# Minibinder substitutions against adenylate kinase

The target is adenylate kinase from Candidatus Doudnabacteria.

Target sequence: MGLQKIIVFMGAPGSGKGTQTKLLSSKLGYEFFSTGELSREYAKQDSELGQKIKSIIDQGIILPIEIIRQIFIKKFESILNASGVILDGYPRTIEQVQLLEELMKKYNIQNILAVFLDADREKLVKRLLLRSELEKRADDDINAMTTRFDEYMTKTAPVKDYYERKGLLVHINGDQPIEAVQQEILEKIK

Starting binder: MKSSRRLTKKEKAEIAEEALKFFDQDKSFPSPEEFYEKIKKRKGKDIARKALKIFLKIFFLLFS

Predicted starting complex, target first:
């Protein structure tokens, strides 16, 4: 008895991903955690590690793999008695995939599936156009955005491709009522 | 046409649709430079810089 299934949840920020992960976690009785939430929990701690993490996330920088390794392993090992786990925001790099696979091998977990929640691109773009005059953020700088694009293409995009090539990626139509999206997820993850 | 003017909402929507087409047409992932050069040839450098910002924002909305 122990952790038997890992669901990696993926999709655009506006796709309804947060709603679906909460519903799925509740329905299946699975643990849920995200690297963002985990990082913020550590940032509250009065420790050298917590202060370092707080400094990095306050700058909006992706945590280095060495730090992610420390906090992710500890969290993952704390939930080994659950039947399953839903991961959001992890893995975001091939290095993080490799760490997850090391843990899966260590604990004899073979069942992993990446769920990609497809969104209606026109609806998301319309929302962006509506909000672009309402949000004034530092990340609107073209140089910063170009750097983020390059970082995504070199580090994050390969993760989706990896799961797809392995036959471990399922696509869910996110342009449905919430309940229909949930039912499609349940059907495709069995 | 004034090179430093703000884009209208209609112009922003047209650029956004063009970016969506650009994301869909190429199996190699889209290049911001390629998109910029395409717009620059038709509409000039100032509009192309604004279009590039829209392109990148749409990218992060869809793929982050």
């Amino acid at each position: 008895m122990g952790l038997q299934k890992i669901i990696v949840f993926m999709g655009a920020p506006g796709s309804g991903k947060g709603t679906q992960t909460k519903l799925l976690s509740s329905k299946l009785g699975y643990e849920f955690f995200s690297t963002g939430e985990l990082s913020r929990e550590y940032a509250k701690q009065d420790s050298e590690l917590g202060q370092k993490i707080k400094s990095i996330i306050d700058q909006g920088i992706i945590l280095p793999i060495e730090i992610i390794r420390q906090i992710f392993i500890k969290k993952f090992e704390s939930i080994l008695n659950a039947s399953g786990v839903i991961l959001d925001g992890y893995p975001r790099t091939i290095e993080q995939v490799q760490l997850l696979e090391e843990l899966m091998k260590k604990y004899n977990i073979q069942n992993i599936l990446a769920v990609f929640l497809d969104a209606d691109r026109e609806k998301l773009v319309k929302r962006l156009l509506l909000r672009s005059e309402l949000e004034k953020r530092a990340d609107d700088d073209i140089n910063a955005m170009t750097t983020r694009f390059d970082e995504y293409m070199t580090k994050t995009a390969p993760v989706k491709d990896y799961y797809e090539r392995k036959g471990l990626l399922v696509h869910i139509n996110g342009d449905q009522p919430i309940e229909a999206v949930q039912q499609e997820i349940l059907e495709k993850i069995k | 046409m004034k090179s430093s003017r703000r884009l209208t909402k209609k112009e922003k929507a047209e650029i956004a649709e063009e970016a969506l087409k650009f994301f869909d047409q190429d199996k190699s992932f889209p290049s911001p430079e390629e998109f910029y050069e395409k717009i620059k040839k038709r509409k000039g450098k100032d509009i192309a810089r604004k279009a590039l910002k829209i392109f990148l924002k749409i990218f992060f909305l869809l793929f982050s």

All structures and binding effects here are computed predictions, not experimental findings.

## Design 1: F59M, F60M, L62V

Q: Is the F59M, F60M, L62V binder predicted to be better, worse or the same as the reference, the best design so far?

A: Far worse. In the starting binder, F59 and F60 flank target F149, while L62 meets target R121 and L124. The variant cannot be placed reliably. Losing both rings is a plausible cause, though no substitution is isolated.

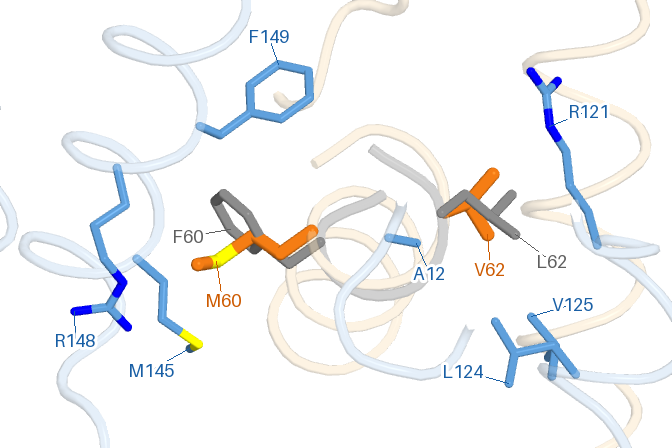
F60M and L62V near target R121, L124 and F149, with old side chains gray, new ones orange and target residues blue. Throughout, dashed lines are the polar contacts of just the one model drawn; the description keeps to bonds found in a majority of the models.

## Design 2: K12N, L20M, L62E

Q: Were the binder to carry K12N, L20M and L62E, how would it fare?

A: Likely worse than the reference. Its binding position becomes uncertain. Asparagine cannot keep K12's salt bridge to target E133, and glutamate may suit target L124 poorly. L20M also alters a side chain lying against target R121, E122 and V125.

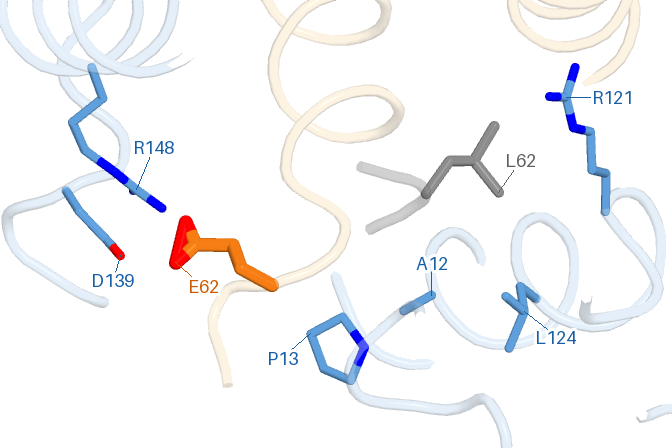
L62E laid onto the earlier pose, near target R121 and L124.

## Design 3: F55A, L56M, F60W

Q: If F55A, L56M and F60W went in, would the complex be more or less stable?

A: Much less stable, by prediction. Binder F55 only grazes target F149, but L56 and F60 rest on both M145 and F149. No dependable arrangement emerges for the variant; tryptophan may be too bulky here.

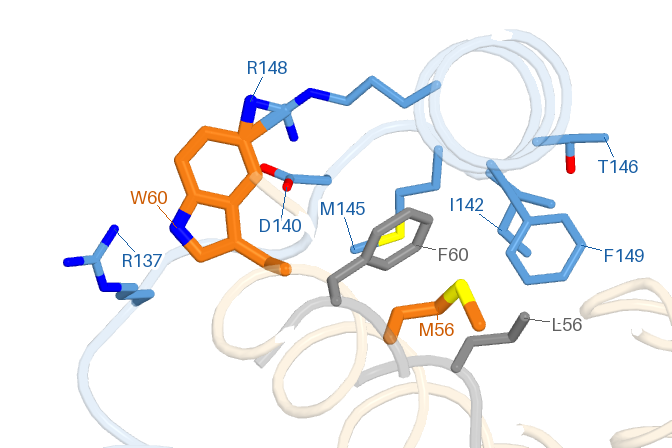
F60W and L56M near target M145, R148 and F149.

## Design 4: L61A, F63N

Q: Assuming the L61A, F63N variant were built, would it beat the reference?

A: Most likely, yes. Binder A61 keeps target L124 but gives up V125 and L128. N63 retains the packing and backbone hydrogen bond with target Y152 while releasing R121, which gains a hydrogen bond to binder L20's backbone. Smaller side chains may let this end settle more easily. Both substitutions carry forward.

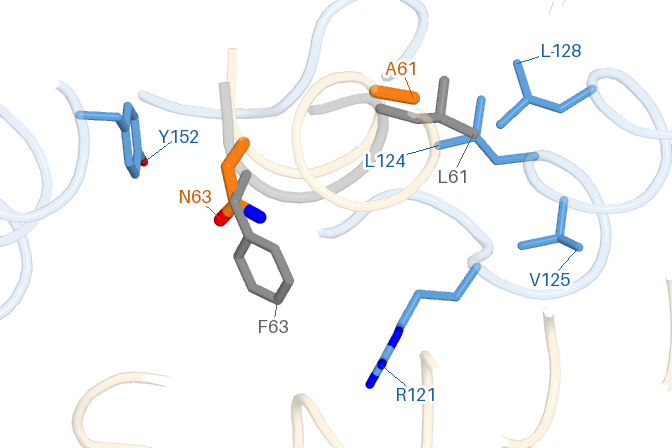
L61A and F63N near target R121, L124, L128 and Y152.

## Design 5: F55Y, L56F

Q: Does the model make F55Y with L56F better, worse or the same?

A: About the same. Binder F56 keeps leucine's contacts with target M145 and F149 and adds T146, while Y55 merely brushes F149. The added contact brings no evident benefit, and the reference stands.

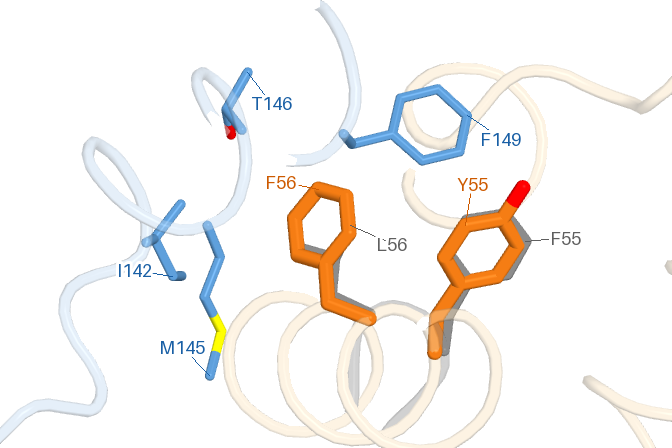
L56F and F55Y near target M145, T146 and F149.

## Design 6: K53Y, S64Y

Q: How would a binder carrying K53Y and S64Y fare?

A: Likely worse than the reference. Y53 trades target I142 for L134, A138 and M145, and Y64 reaches target R92 and Y152. Meanwhile, binder I54 leaves target L134, and K57 loses its bonds to target D140 and the E133 backbone. The rings may displace more useful contacts than they supply.

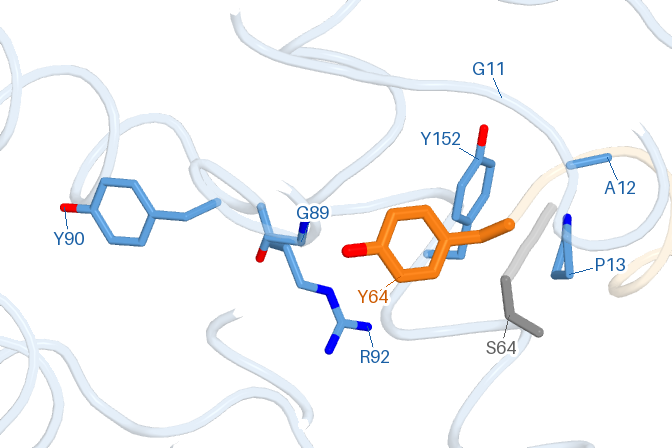
S64Y near target P13, R92 and Y152.

## Design 7: K57Q, S64D

Q: With K57Q and S64D, would the complex gain or lose stability?

A: It is predicted to gain. Binder S64 scarcely reaches target P13, whereas D64 forms salt bridges with target R92 and R148. Q57 gives up lysine's bridge to target D140 but removes a positive charge near R137, keeping contact with L134 and a hydrogen bond to the E135 backbone. Better charge matching may explain the gain, and both substitutions stay.

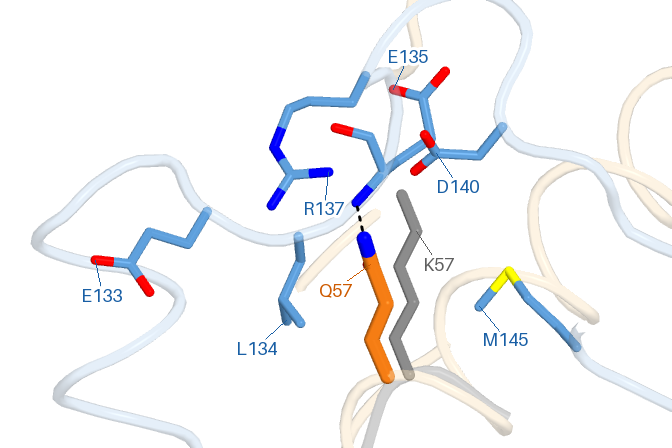
K57Q near target L134, E135, R137 and D140.

## Design 8: K9I, F60M

Q: Would a variant with K9I and F60M outdo the reference?

A: Probably not; it would fall short. Binder position 9 only skims target L129 either way. F60 spans target M145, R148 and F149, but M60 holds just R148. This suggests that the broad ring matters, although K9I may contribute.

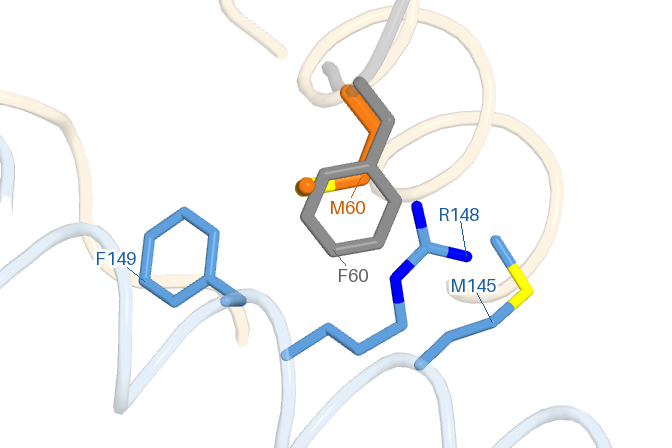
F60M near target M145, R148 and F149.

## Design 9: F23I, K53R, L62V

Q: Is predicted binding better, worse or the same with F23I, K53R and L62V?

A: Better. Binder R53 stays against target I142 and shifts its hydrogen bond from the backbone of A138 to that of D140. V62 keeps target R121 and L124, adding a backbone hydrogen bond to R121, which position 23 still only grazes. Elsewhere, binder A16 gains target L129, and P30 gains F149 and M153. Credit cannot be divided, but valine, also present in design 1, is tolerated here. All three carry forward.

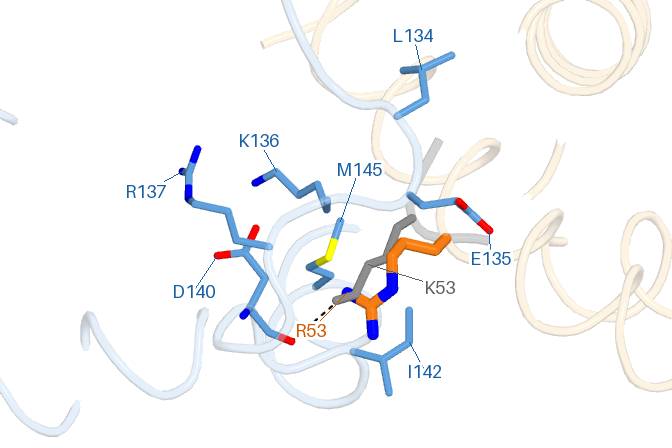
K53R near target D140 and I142.

## Design 10: F29L, N63D

Q: Were the binder given F29L and N63D, how would it compare?

A: Likely far worse than the reference. Binder F29 covers target F149 and M153, and N63 adjoins Y152. The variant has no trustworthy placement. Losing the ring, or adding a negative charge beside binder D64, could be responsible.

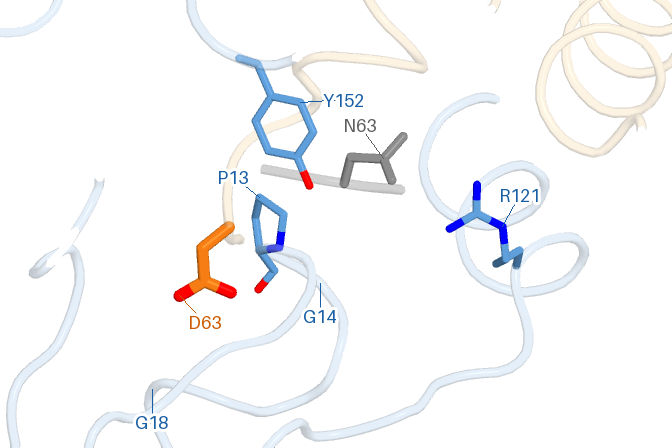
N63D laid onto the earlier pose, near target R121 and Y152.

## Design 11: L7A, P32R, I54L

Q: If L7A, P32R and I54L went in, would the complex be more or less stable?

A: Much less stable in the model. Binder R32 gains a salt bridge to target D150, but F29 and P30 both come away from target F149. L54 loosens its hold on target L134, and A7 loses a faint contact with E135. Proline may be needed to shape the neighboring binder loop.

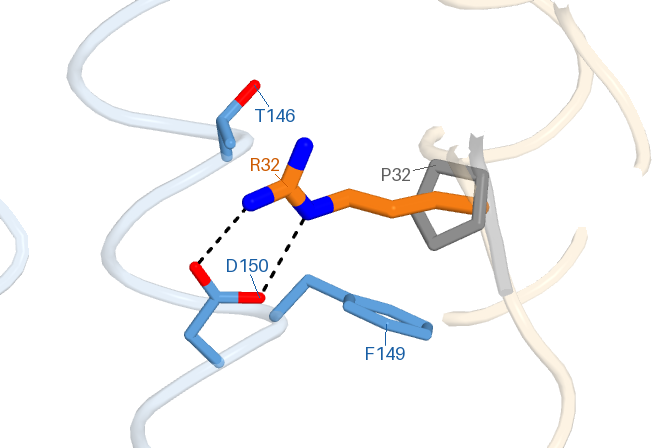
P32R near target T146, F149 and D150.

## Design 12: D24H, P30L, N63R

Q: Assuming D24H, P30L and N63R were built in, would the binder beat the reference?

A: Probably not; it would fall far short. The model finds no convincing fit. D24H removes the acid paired with target R121, while N63R puts a positive charge near that arginine. P30L also replaces a rigid residue touching target F149 and M153. Any of these could matter.

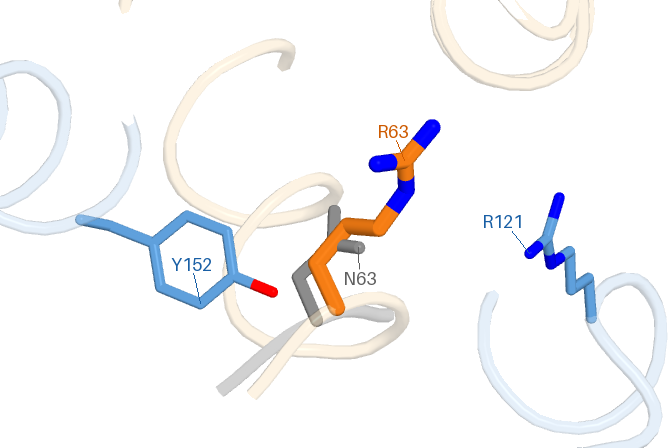
N63R near target R121 and Y152.

## Design 13: V62Y, N63M

Q: Is V62Y with N63M expected to bind better, worse or the same?

A: Far worse. Binder V62 sits against target R121 and L124, with N63 beside Y152. The variant's position is unresolved, so crowding by the larger side chains is only a possible explanation.

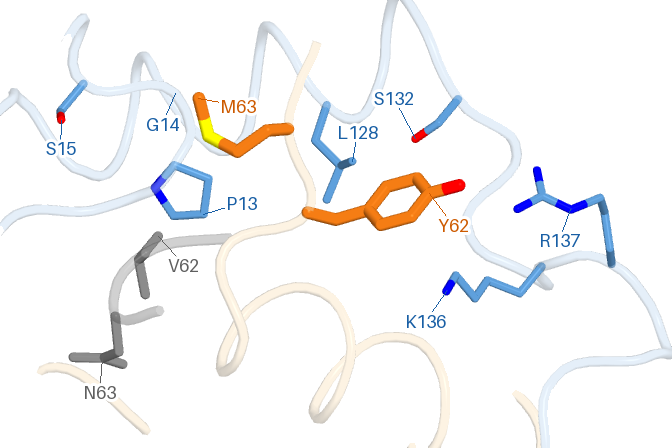
V62Y and N63M laid onto the earlier pose, near target P13, G14 and L128.

## Design 14: A13S, K27N, F60W

Q: How would the binder fare with A13S, K27N and F60W?

A: Likely far worse than the reference. Binder A13 and K27 make only glancing contact with target L129 and M153, respectively, whereas F60 lies against M145, R148 and F149. As in design 3, no reliable complex emerges, strengthening the suspicion that tryptophan fits poorly.

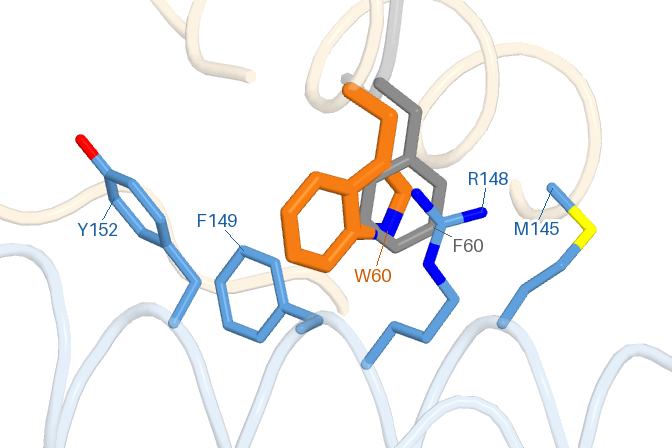
F60W near target M145, R148 and F149.

## Design 15: L20V, A61L

Q: Would L20V and A61L make the complex more or less stable?

A: About equally stable, by prediction. Binder V20 keeps target R121, E122 and V125. L61 reaches beyond target L128 to L124 and V125, but binder V62 loses L124 and its hydrogen bond to R121. Gains and losses appear to cancel, and the reference stands.

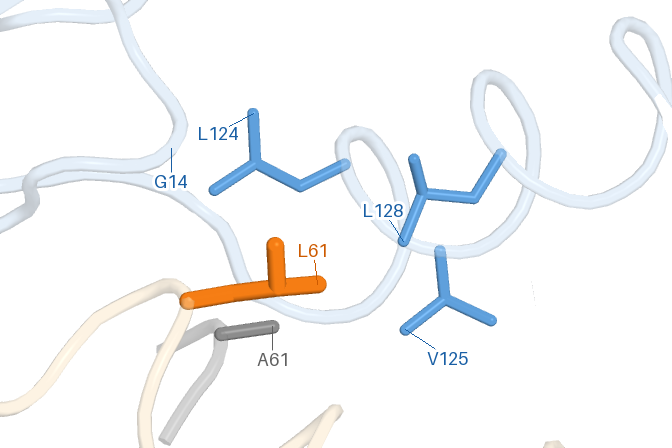
A61L near target G14, L124, V125 and L128.

## Design 16: A13E, E17M, D26N

Q: Would a variant with A13E, E17M and D26N beat the reference?

A: Most likely, yes. Binder E17 has no lasting target contact, whereas M17 lies against target V125 and K126. The longer E13 settles onto target L129, and position 26 stays clear of the target. Fuller coverage of this target helix plausibly helps. All three are kept.

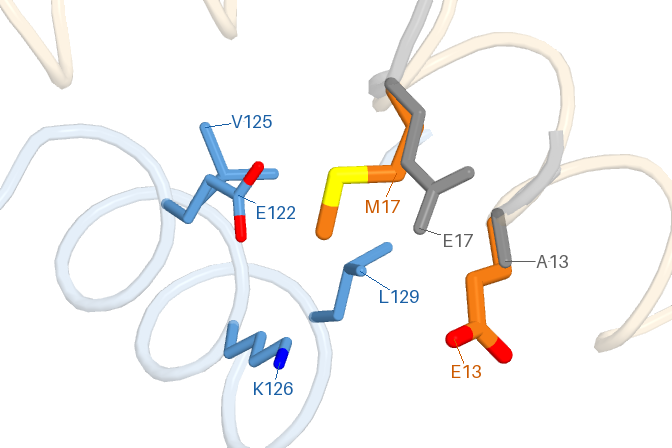
E17M and A13E near target V125, K126 and L129.

## The resulting binder

Design 16 is the overall best, predicted to bind far better than the start. It carries A13E, E17M, F23I, D26N, K53R, K57Q, L61A, L62V, F63N and S64D.

Final sequence: MKSSRRLTKKEKEEIAMEALKFIDQNKSFPSPEEFYEKIKKRKGKDIARKALRIFLQIFFAVND

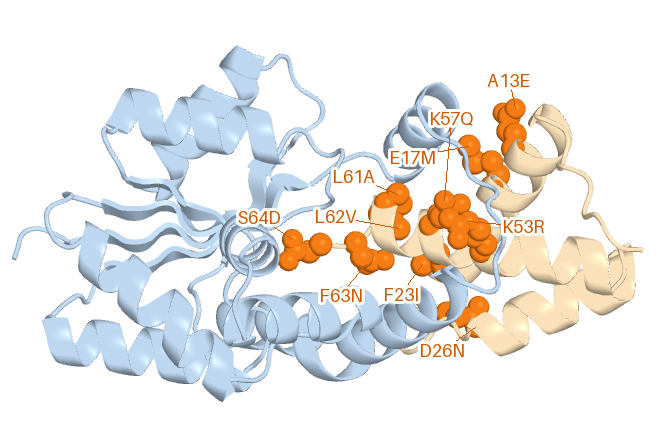
The whole final complex, with the target pale blue, the binder pale orange and changed side chains as orange spheres.

## What this target wants

The predictions favor nonpolar coverage of two target helices. Around target M145, F149 and M153, the binder supplies rings at F29, F59 and F60, prolines at 30 and 32, and leucine or phenylalanine at 56. Along target R121 to L129, it supplies M17, leucine or valine at 20, and compact V62, with E13 reaching L129.

The favored polar residues are binder D24 facing target R121, D64 facing target K17 and R92, neutral Q57 beside the target's E133 to R137 loop, R53 against target I142, and small N63 by target Y152.

Since substitutions come in groups, the cautions are inferences. The predictions argue against methionine or tryptophan at binder position 60, glutamate or tyrosine at 62, exchanging N63 for aspartate, arginine or methionine, and pairing tyrosines at 53 and 64. They also disfavor new contacts that cost the binder's loop its hold on target F149.